An arginine near the end of a helix marked one edge of the site, across from a hydrophobic patch on another helix. The target was a BetR domain-containing protein from Propionicimonas paludicola, and the binder was a nanobody.

Target sequence: MCAMRTNPTATTQRTAAHVRGLIASRNLSRAEVAAAIGMSEAAFGRRVRGQIPFNVDEVEKLAILFGVPASRFLEEVA

Starting nanobody: QVQLQESGGGLVQAGGSLRLSCVASGRGSILEQVVWFRQAPGKERKFVAAIAGSRTLYAESVKGRFTISRDNAKNTVHLQMNSLKPEDTAVYYCHSRIRGRRGHYWGKGTQVTVSS

This is the structural model for those sequences.
């Protein structure tokens, strides 16, 4: 019997989905984005898969890198 | 038609400086957010620096040596590159969102060559 894991919040999953979409639409790699925000690829991977939330400082760096307002990461996914 | 154009590249000796510029062509084209990338031959493209408003972001490898800045009056973004090293040799590209336009735009790139 496996230990129950806490599920990430819908907000965490939504933010991760936006980041994945922006990486693809900018034709960037996960490695490039991770480096730009000062994060290892492994740590970034956990966040873009929605397993761990981005913190507010990381969201701000992503907003600068992608040229979008930080609120974009909280919007409903279309 | 909107195009991004980089300038200021060239050949310089190690320890030298160059100043790159990124401008948008076309009436009413205002740069909102600019990212500089670079790509050395045979290597993957790497992030260098970004500016959005007054906020900036730098790759660790260039902190303290490169400065990204914005001249709103001329609708131009600059990358001041000091203490250049041979490993800074690459084609430098600007990538930008432009106010009132959909999508993102790439420049054609400017060559920076740093000799030993």

All structures and changes in binding were computed, and none was checked by measurement. Numbering is sequential along each chain, not by an antibody scheme. Each design was made from and compared with the reference, the best design so far.

## Design 1: L57D, Y58S

In the binder's CDR2, Leu57 rested on target Ala36 and Lys61, while Tyr58 grazed Ala36. With both substitutions, binding was predicted to suffer. Asp57 met target Lys61 and Ile64, Ser58 had no stable partner, and binder Lys63 came near target Lys61. Repulsion between the lysines, or a carboxylate against hydrophobic surface, may have been responsible.

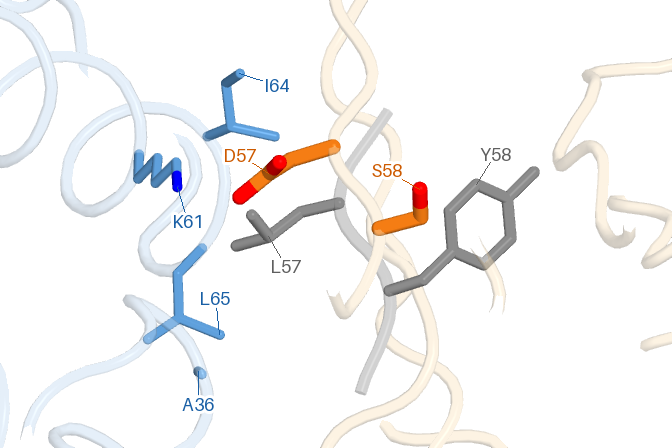
L57D and Y58S (old side chains gray, new orange) with target Ala36, Lys61, Ile64 and Leu65 (blue). The close-ups each come from a single predicted structure, whose polar contacts are dashed; the discussion ignores those that don't recur across predictions.

## Design 2: V35H, R55H

Binder Val35 lay against target Leu65, and Arg55 touched target Ile64 and formed a salt bridge with Glu60. The design fell far below the reference in predicted binding. His35 hydrogen-bonded to the Leu65 backbone, but binder Gln33 lost its own bond there, and His55 kept only Ile64. A larger, polar ring at 35 may have disturbed the fit.

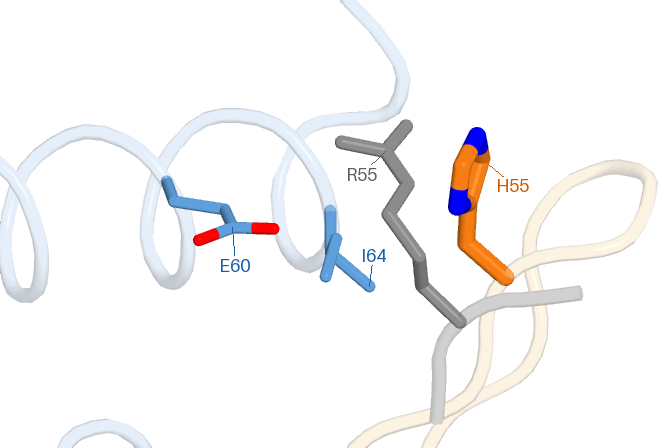
R55H with target Glu60 and Ile64.

## Design 3: Q33N, H104F

Gln33 in CDR1 bonded to the target's Leu65 backbone and touched Gly67; His104 in CDR3 hydrogen-bonded to target Arg26. This binder was a stronger predicted hit and became the reference. Asn33 kept both contacts and added a bond to Arg26, while Phe104 leaned on target Ser25 and Arg26. The shorter amide may have fitted better, though neither substitution was isolated.

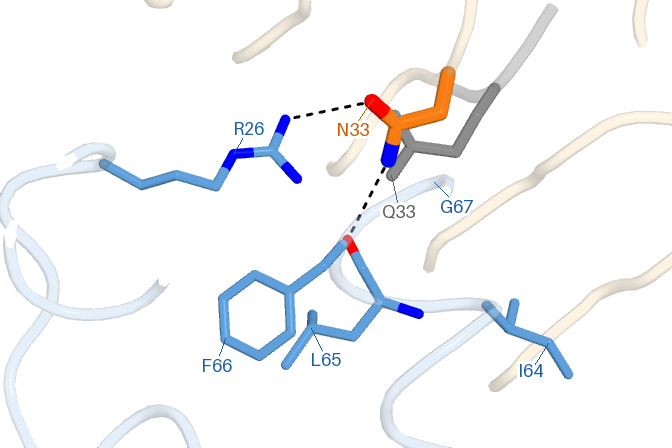
Q33N with target Arg26 and Ile64 through Gly67.

## Design 4: A52K, R97V

Binder Ala52 touched target Ile64, and Arg97 in CDR3 skimmed target Arg26. These substitutions were expected to improve binding, and both were carried forward. Lys52 stretched across target Ile64, Gly67 and Val68, and Val97 reached Gly67, although binder Asn33 lost its bond to Arg26. Wider packing or less positive charge near Arg26 could explain the gain.

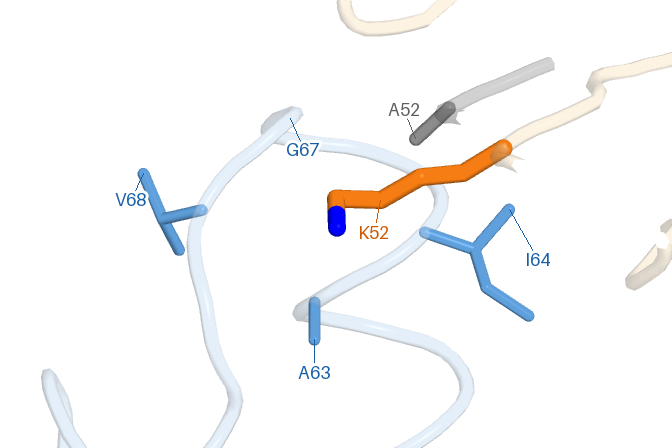
A52K with target Ala63, Ile64, Gly67 and Val68.

## Design 5: F104S

Binder Phe104 lay on target Ser25 and Arg26. The serine version outperformed the reference in the prediction and replaced it. Ser104 hardly reached either residue, but binder Val97 now contacted Arg26. Removing the ring may have let that arginine settle against the valine.

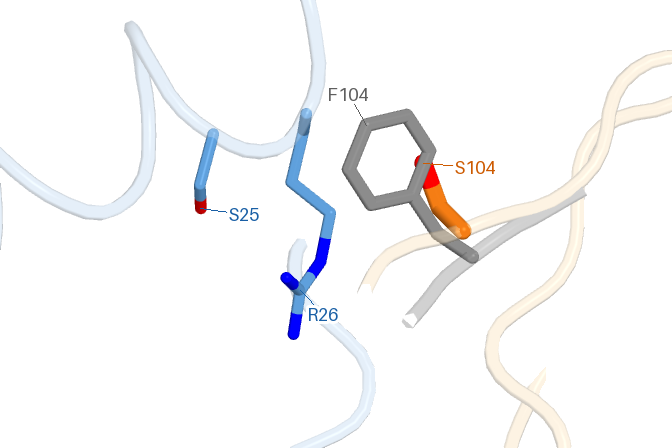
F104S with target Ser25 and Arg26.

## Design 6: I51P

Ile51 in CDR2 only brushed target Ile64. With proline, the binder was a far weaker predicted hit. Pro51 was equally peripheral, but neighbouring Lys52 lost target Ile64 and Gly67, and binder Asn33 lost a bond it had by then formed to the Ile64 backbone. Proline, rigid and lacking a backbone NH, probably distorted their support.

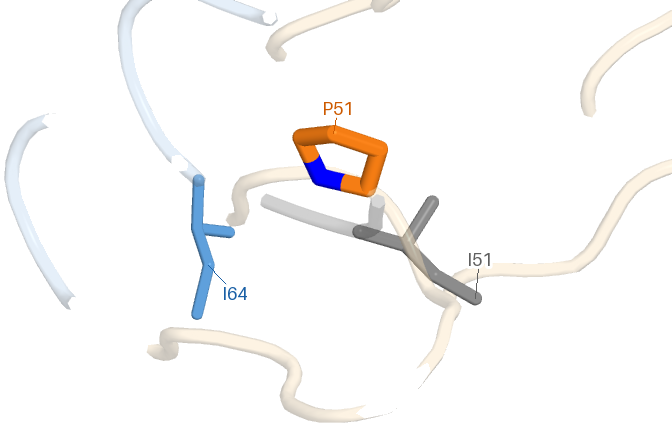
I51P with target Ile64.

## Design 7: K52G, G103I

Binder Lys52 spanned target Ile64, Gly67 and Val68, whereas Gly103 scarcely met target Arg26. Binding was predicted to weaken. Gly52 retained only a trace of contact with Ile64, and Ile103 found no lasting partner. Losing the lysine's packing seemed the likelier cause.

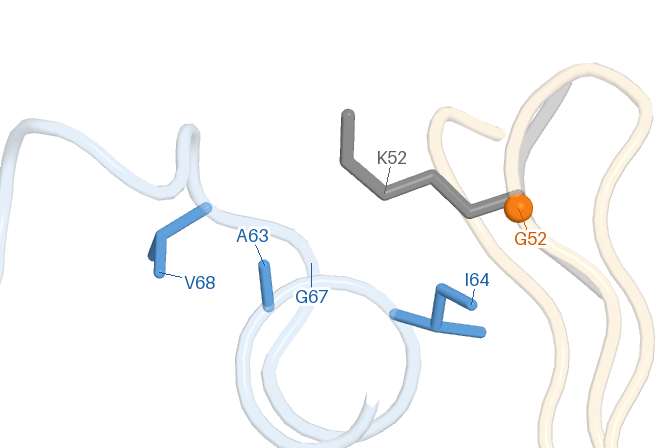
K52G with target Ala63, Ile64, Gly67 and Val68.

## Design 8: R55Y, H95F

Binder Arg55 paired with target Glu60 and touched Ile64; His95 rested on target Arg26. As modelled, the design underperformed the reference. Tyr55 kept Ile64 without the salt bridge, and Phe95 stayed on Arg26. The contacts did not establish which substitution was costly.

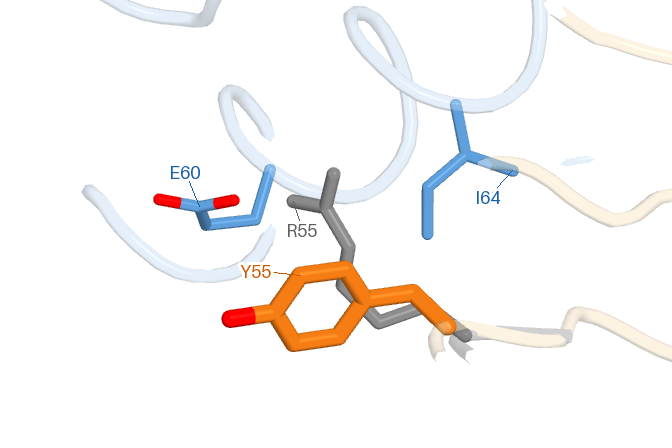
R55Y with target Glu60 and Ile64.

## Design 9: I51T, S104R

Binder Ile51 grazed target Ile64, as Ser104 did target Ser25 and Arg26. The pair gave a much weaker predicted hit. Thr51 remained marginal, while Arg104 bonded to the Ser25 backbone but pressed its positive charge against Arg26. Repulsion, poorer support for CDR2, or both may have contributed.

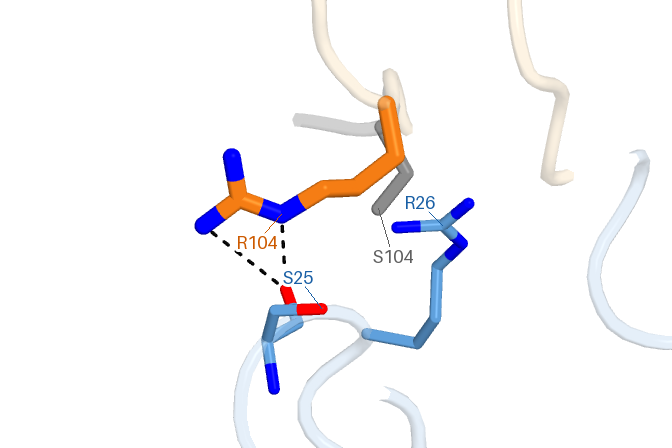
S104R with target Ser25 and Arg26.

## Design 10: R55H

Binder Arg55, which contacted target Glu60 and Ile64, was now changed alone. Binding was expected to stay about the same. His55 kept only Ile64, so the salt bridge appeared dispensable. This pointed toward V35H as the problem in design 2, although the background differed.

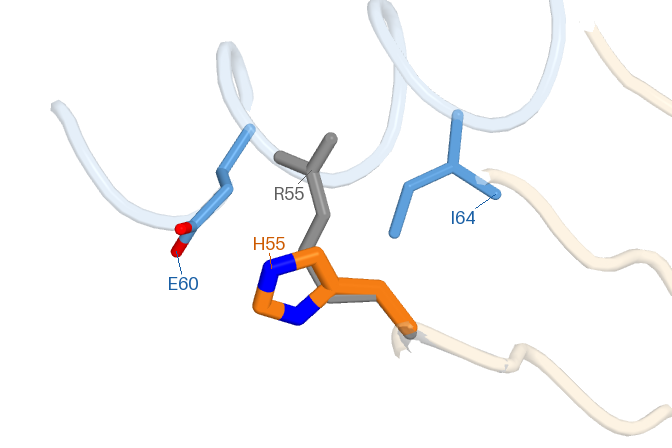
R55H with target Glu60 and Ile64.

## Design 11: K52R, S104L

Binder Lys52 covered target Ile64, Gly67 and Val68, and Ser104 skimmed target Ser25 and Arg26. The design trailed the reference in predicted binding. Arg52 added a bond to the Val68 backbone, and Leu104 covered target Ser25 through Asn27. However, binder Phe37 and Arg45 lost packing against target Glu32, and binder His95 left Arg26, suggesting that the new contacts displaced existing ones.

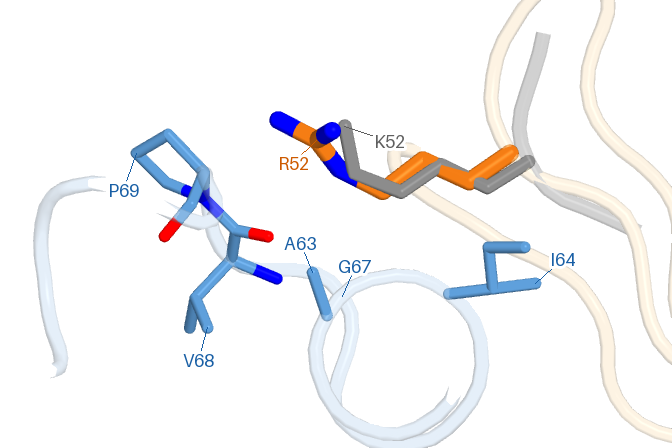
K52R with target Ile64, Gly67 and Val68.

## Design 12: R55G, G103E

Binder Arg55 engaged target Glu60 and Ile64, while Gly103 lay at the fringe of target Arg26. The result was a comparable predicted hit and was not kept. Gly55 hardly reached Ile64, and Glu103 made no persistent contact. The side chain at 55 again seemed to contribute little.

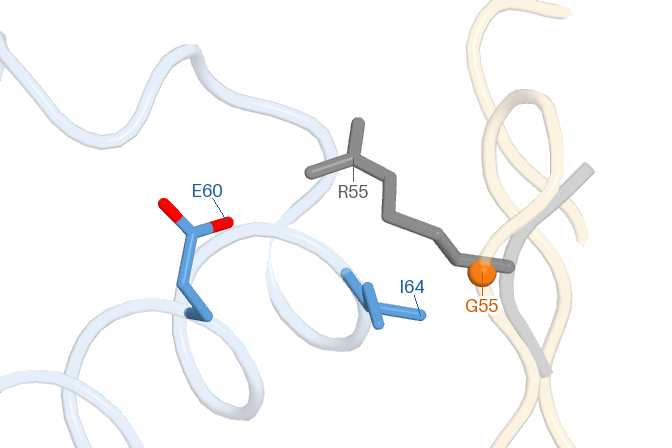
R55G with target Glu60 and Ile64.

## Design 13: V97E, S104D

Binder Val97 sat against target Arg26 and Gly67, with Ser104 just brushing target Ser25 and Arg26. The two acids were predicted to compromise binding severely. Glu97 formed a salt bridge with Arg26 but left Gly67, and Asp104 also met Arg26. Binder His95 and Arg45 lost their packing. The ion pair probably could not repay lost packing and the cost of stripping water from two carboxylates.

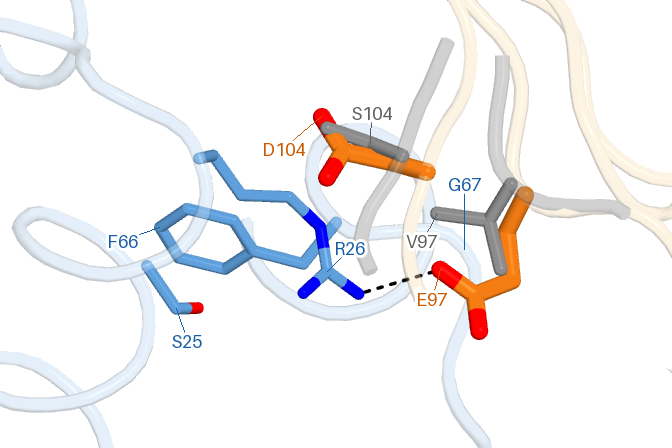
V97E and S104D with target Ser25, Arg26, Phe66 and Gly67.

## Design 14: K52I, S104E

Binder Lys52 lay along target Ile64, Gly67 and Val68; Ser104 sat loosely by target Ser25 and Arg26. The design greatly underperformed the reference in the prediction. It adopted a different pose, with Ile52 on target Lys61 and Glu104 grazing target Gly67 through Pro69. The original arrangement apparently accommodated this pair poorly.

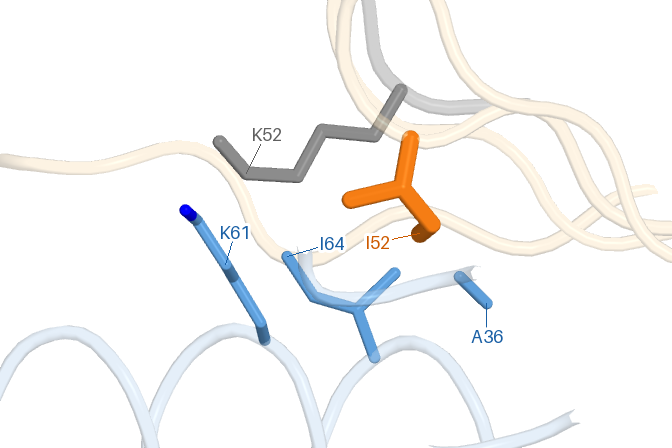
K52I, with the old binder laid onto the new pose, beside target Ala36, Lys61 and Ile64.

## Design 15: L57I

Binder Leu57 contacted target Lys61 and Ile64. Its isomer gave a comparable predicted hit, leaving the reference unchanged. Ile57 kept both contacts and added target Ala36, suggesting that either aliphatic shape suited this surface.

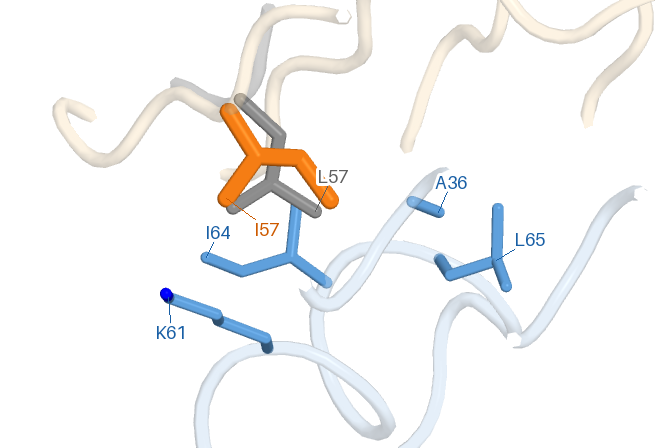
L57I with target Ala36, Lys61, Ile64 and Leu65.

## Design 16: E32I, G103E

The binder's Glu32 and Gly103 lightly touched target Gly67 and Arg26, respectively. Predicted binding was essentially unaffected, and neither substitution was kept. Ile32 settled on Gly67, while Glu103 had no steady partner. Both positions were probably too peripheral for these changes to matter.

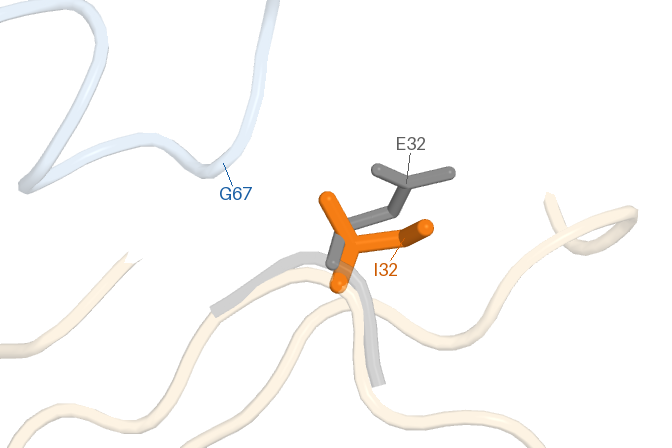
E32I with target Gly67.

## Design 17: N33F

Binder Asn33 hydrogen-bonded to the target backbone at Ile64 and Leu65 and touched Gly67. The modelled binder performed far below the reference. Phe33 lay on target Leu65, Phe66 and Gly67 without either bond, and binder Phe37, Leu57 and Val97 each lost packing. A bulky ring apparently could not replace the amide.

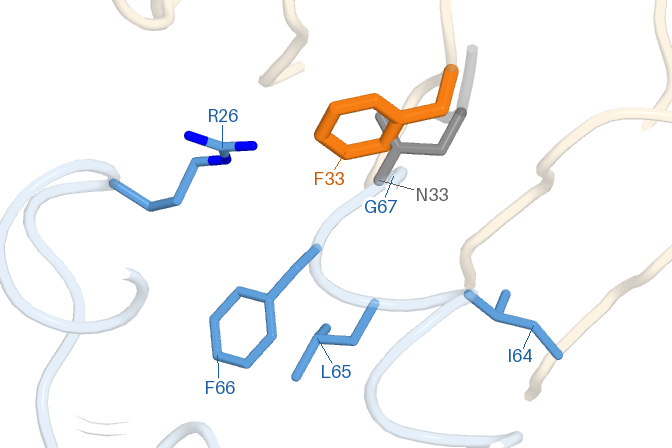
N33F with target Arg26 and Ile64 through Gly67.

## Design 18: N33P, V97R

Binder Asn33 held the target's Ile64 and Leu65 backbone, and Val97 touched target Arg26 and Gly67. This was a far weaker predicted hit. Pro33 met target Phe66 and Gly67 without hydrogen bonds, Arg97 sat against Arg26, and binder Lys52 lost target Val68. Both missing bonds and charge repulsion were plausible causes.

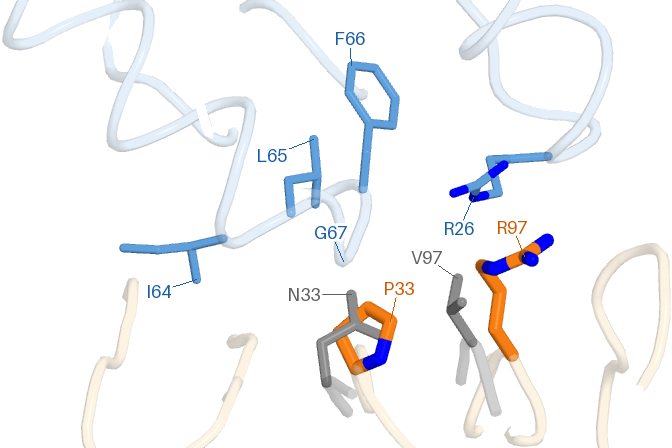
N33P and V97R with target Arg26 and Ile64 through Gly67.

## Design 19: N33R

Binder Asn33, bonded to the backbone of target Ile64 and Leu65, became arginine. Binding was expected to drop sharply. Arg33 kept the Leu65 bond but not the one to Ile64 and approached target Arg26, while binder Val97 lost target Gly67. The arginine was probably too long and unfavorably charged.

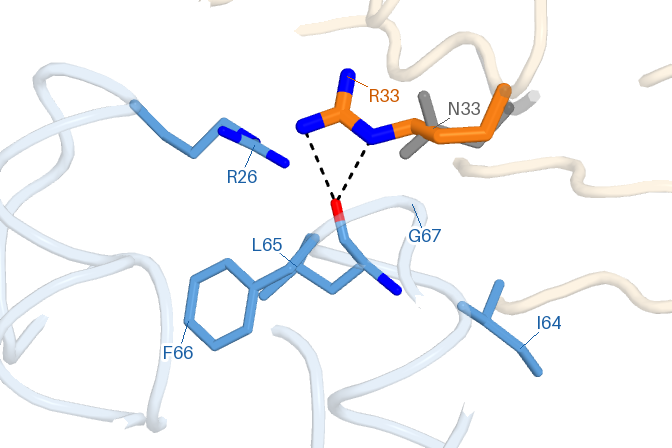
N33R with target Arg26 and Ile64 through Gly67.

## What the predictions favored

Design 5 was the best overall, with far better predicted binding than the start and a confidently modelled interface. It carried Q33N, A52K, R97V and H104S.

Final sequence: QVQLQESGGGLVQAGGSLRLSCVASGRGSILENVVWFRQAPGKERKFVAAIKGSRTLYAESVKGRFTISRDNAKNTVHLQMNSLKPEDTAVYYCHSVIRGRRGSYWGKGTQVTVSS

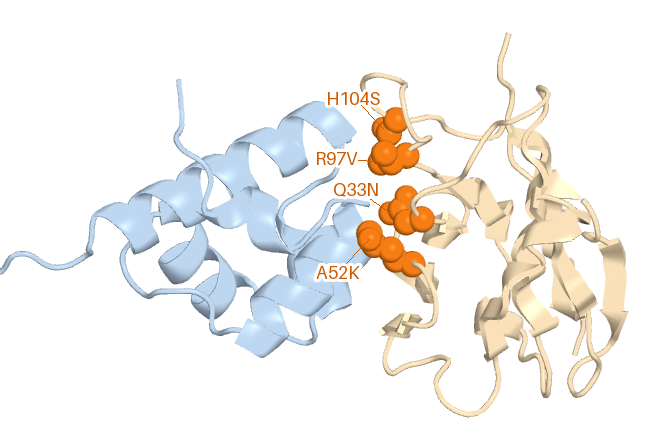
The final complex, with the target pale blue, the binder pale orange and side chains that differ from the start as orange spheres.

The predictions favored a short amide at binder position 33, bonded to the target backbone at Ile64 and Leu65, where a helix ends. They also favored Lys52 lying across target Ile64, Gly67 and Val68, and compact, nonpolar Val97 against target Arg26 and Gly67, although these two were gained only as a pair. A small serine did best at binder position 104.

Hydrophobic binder residues supplied much of the rest: Val35 and Phe47 on target Leu65, Phe37 and Trp106 on target Leu28, and leucine or isoleucine at 57 on target Ile64. Binder Arg45 paired with target Glu32, and binder His95 rested on target Arg26. The framework contacts were never varied, while binder positions 32, 55 and 103 tolerated some changes.

The predictions disfavored bulky residues at binder position 33, proline at 51 and phenylalanine at 104. With less certainty, because the substitutions mostly came in pairs, they also disfavored histidine at 35, aspartate at 57, and added charge of either sign crowded against target Arg26.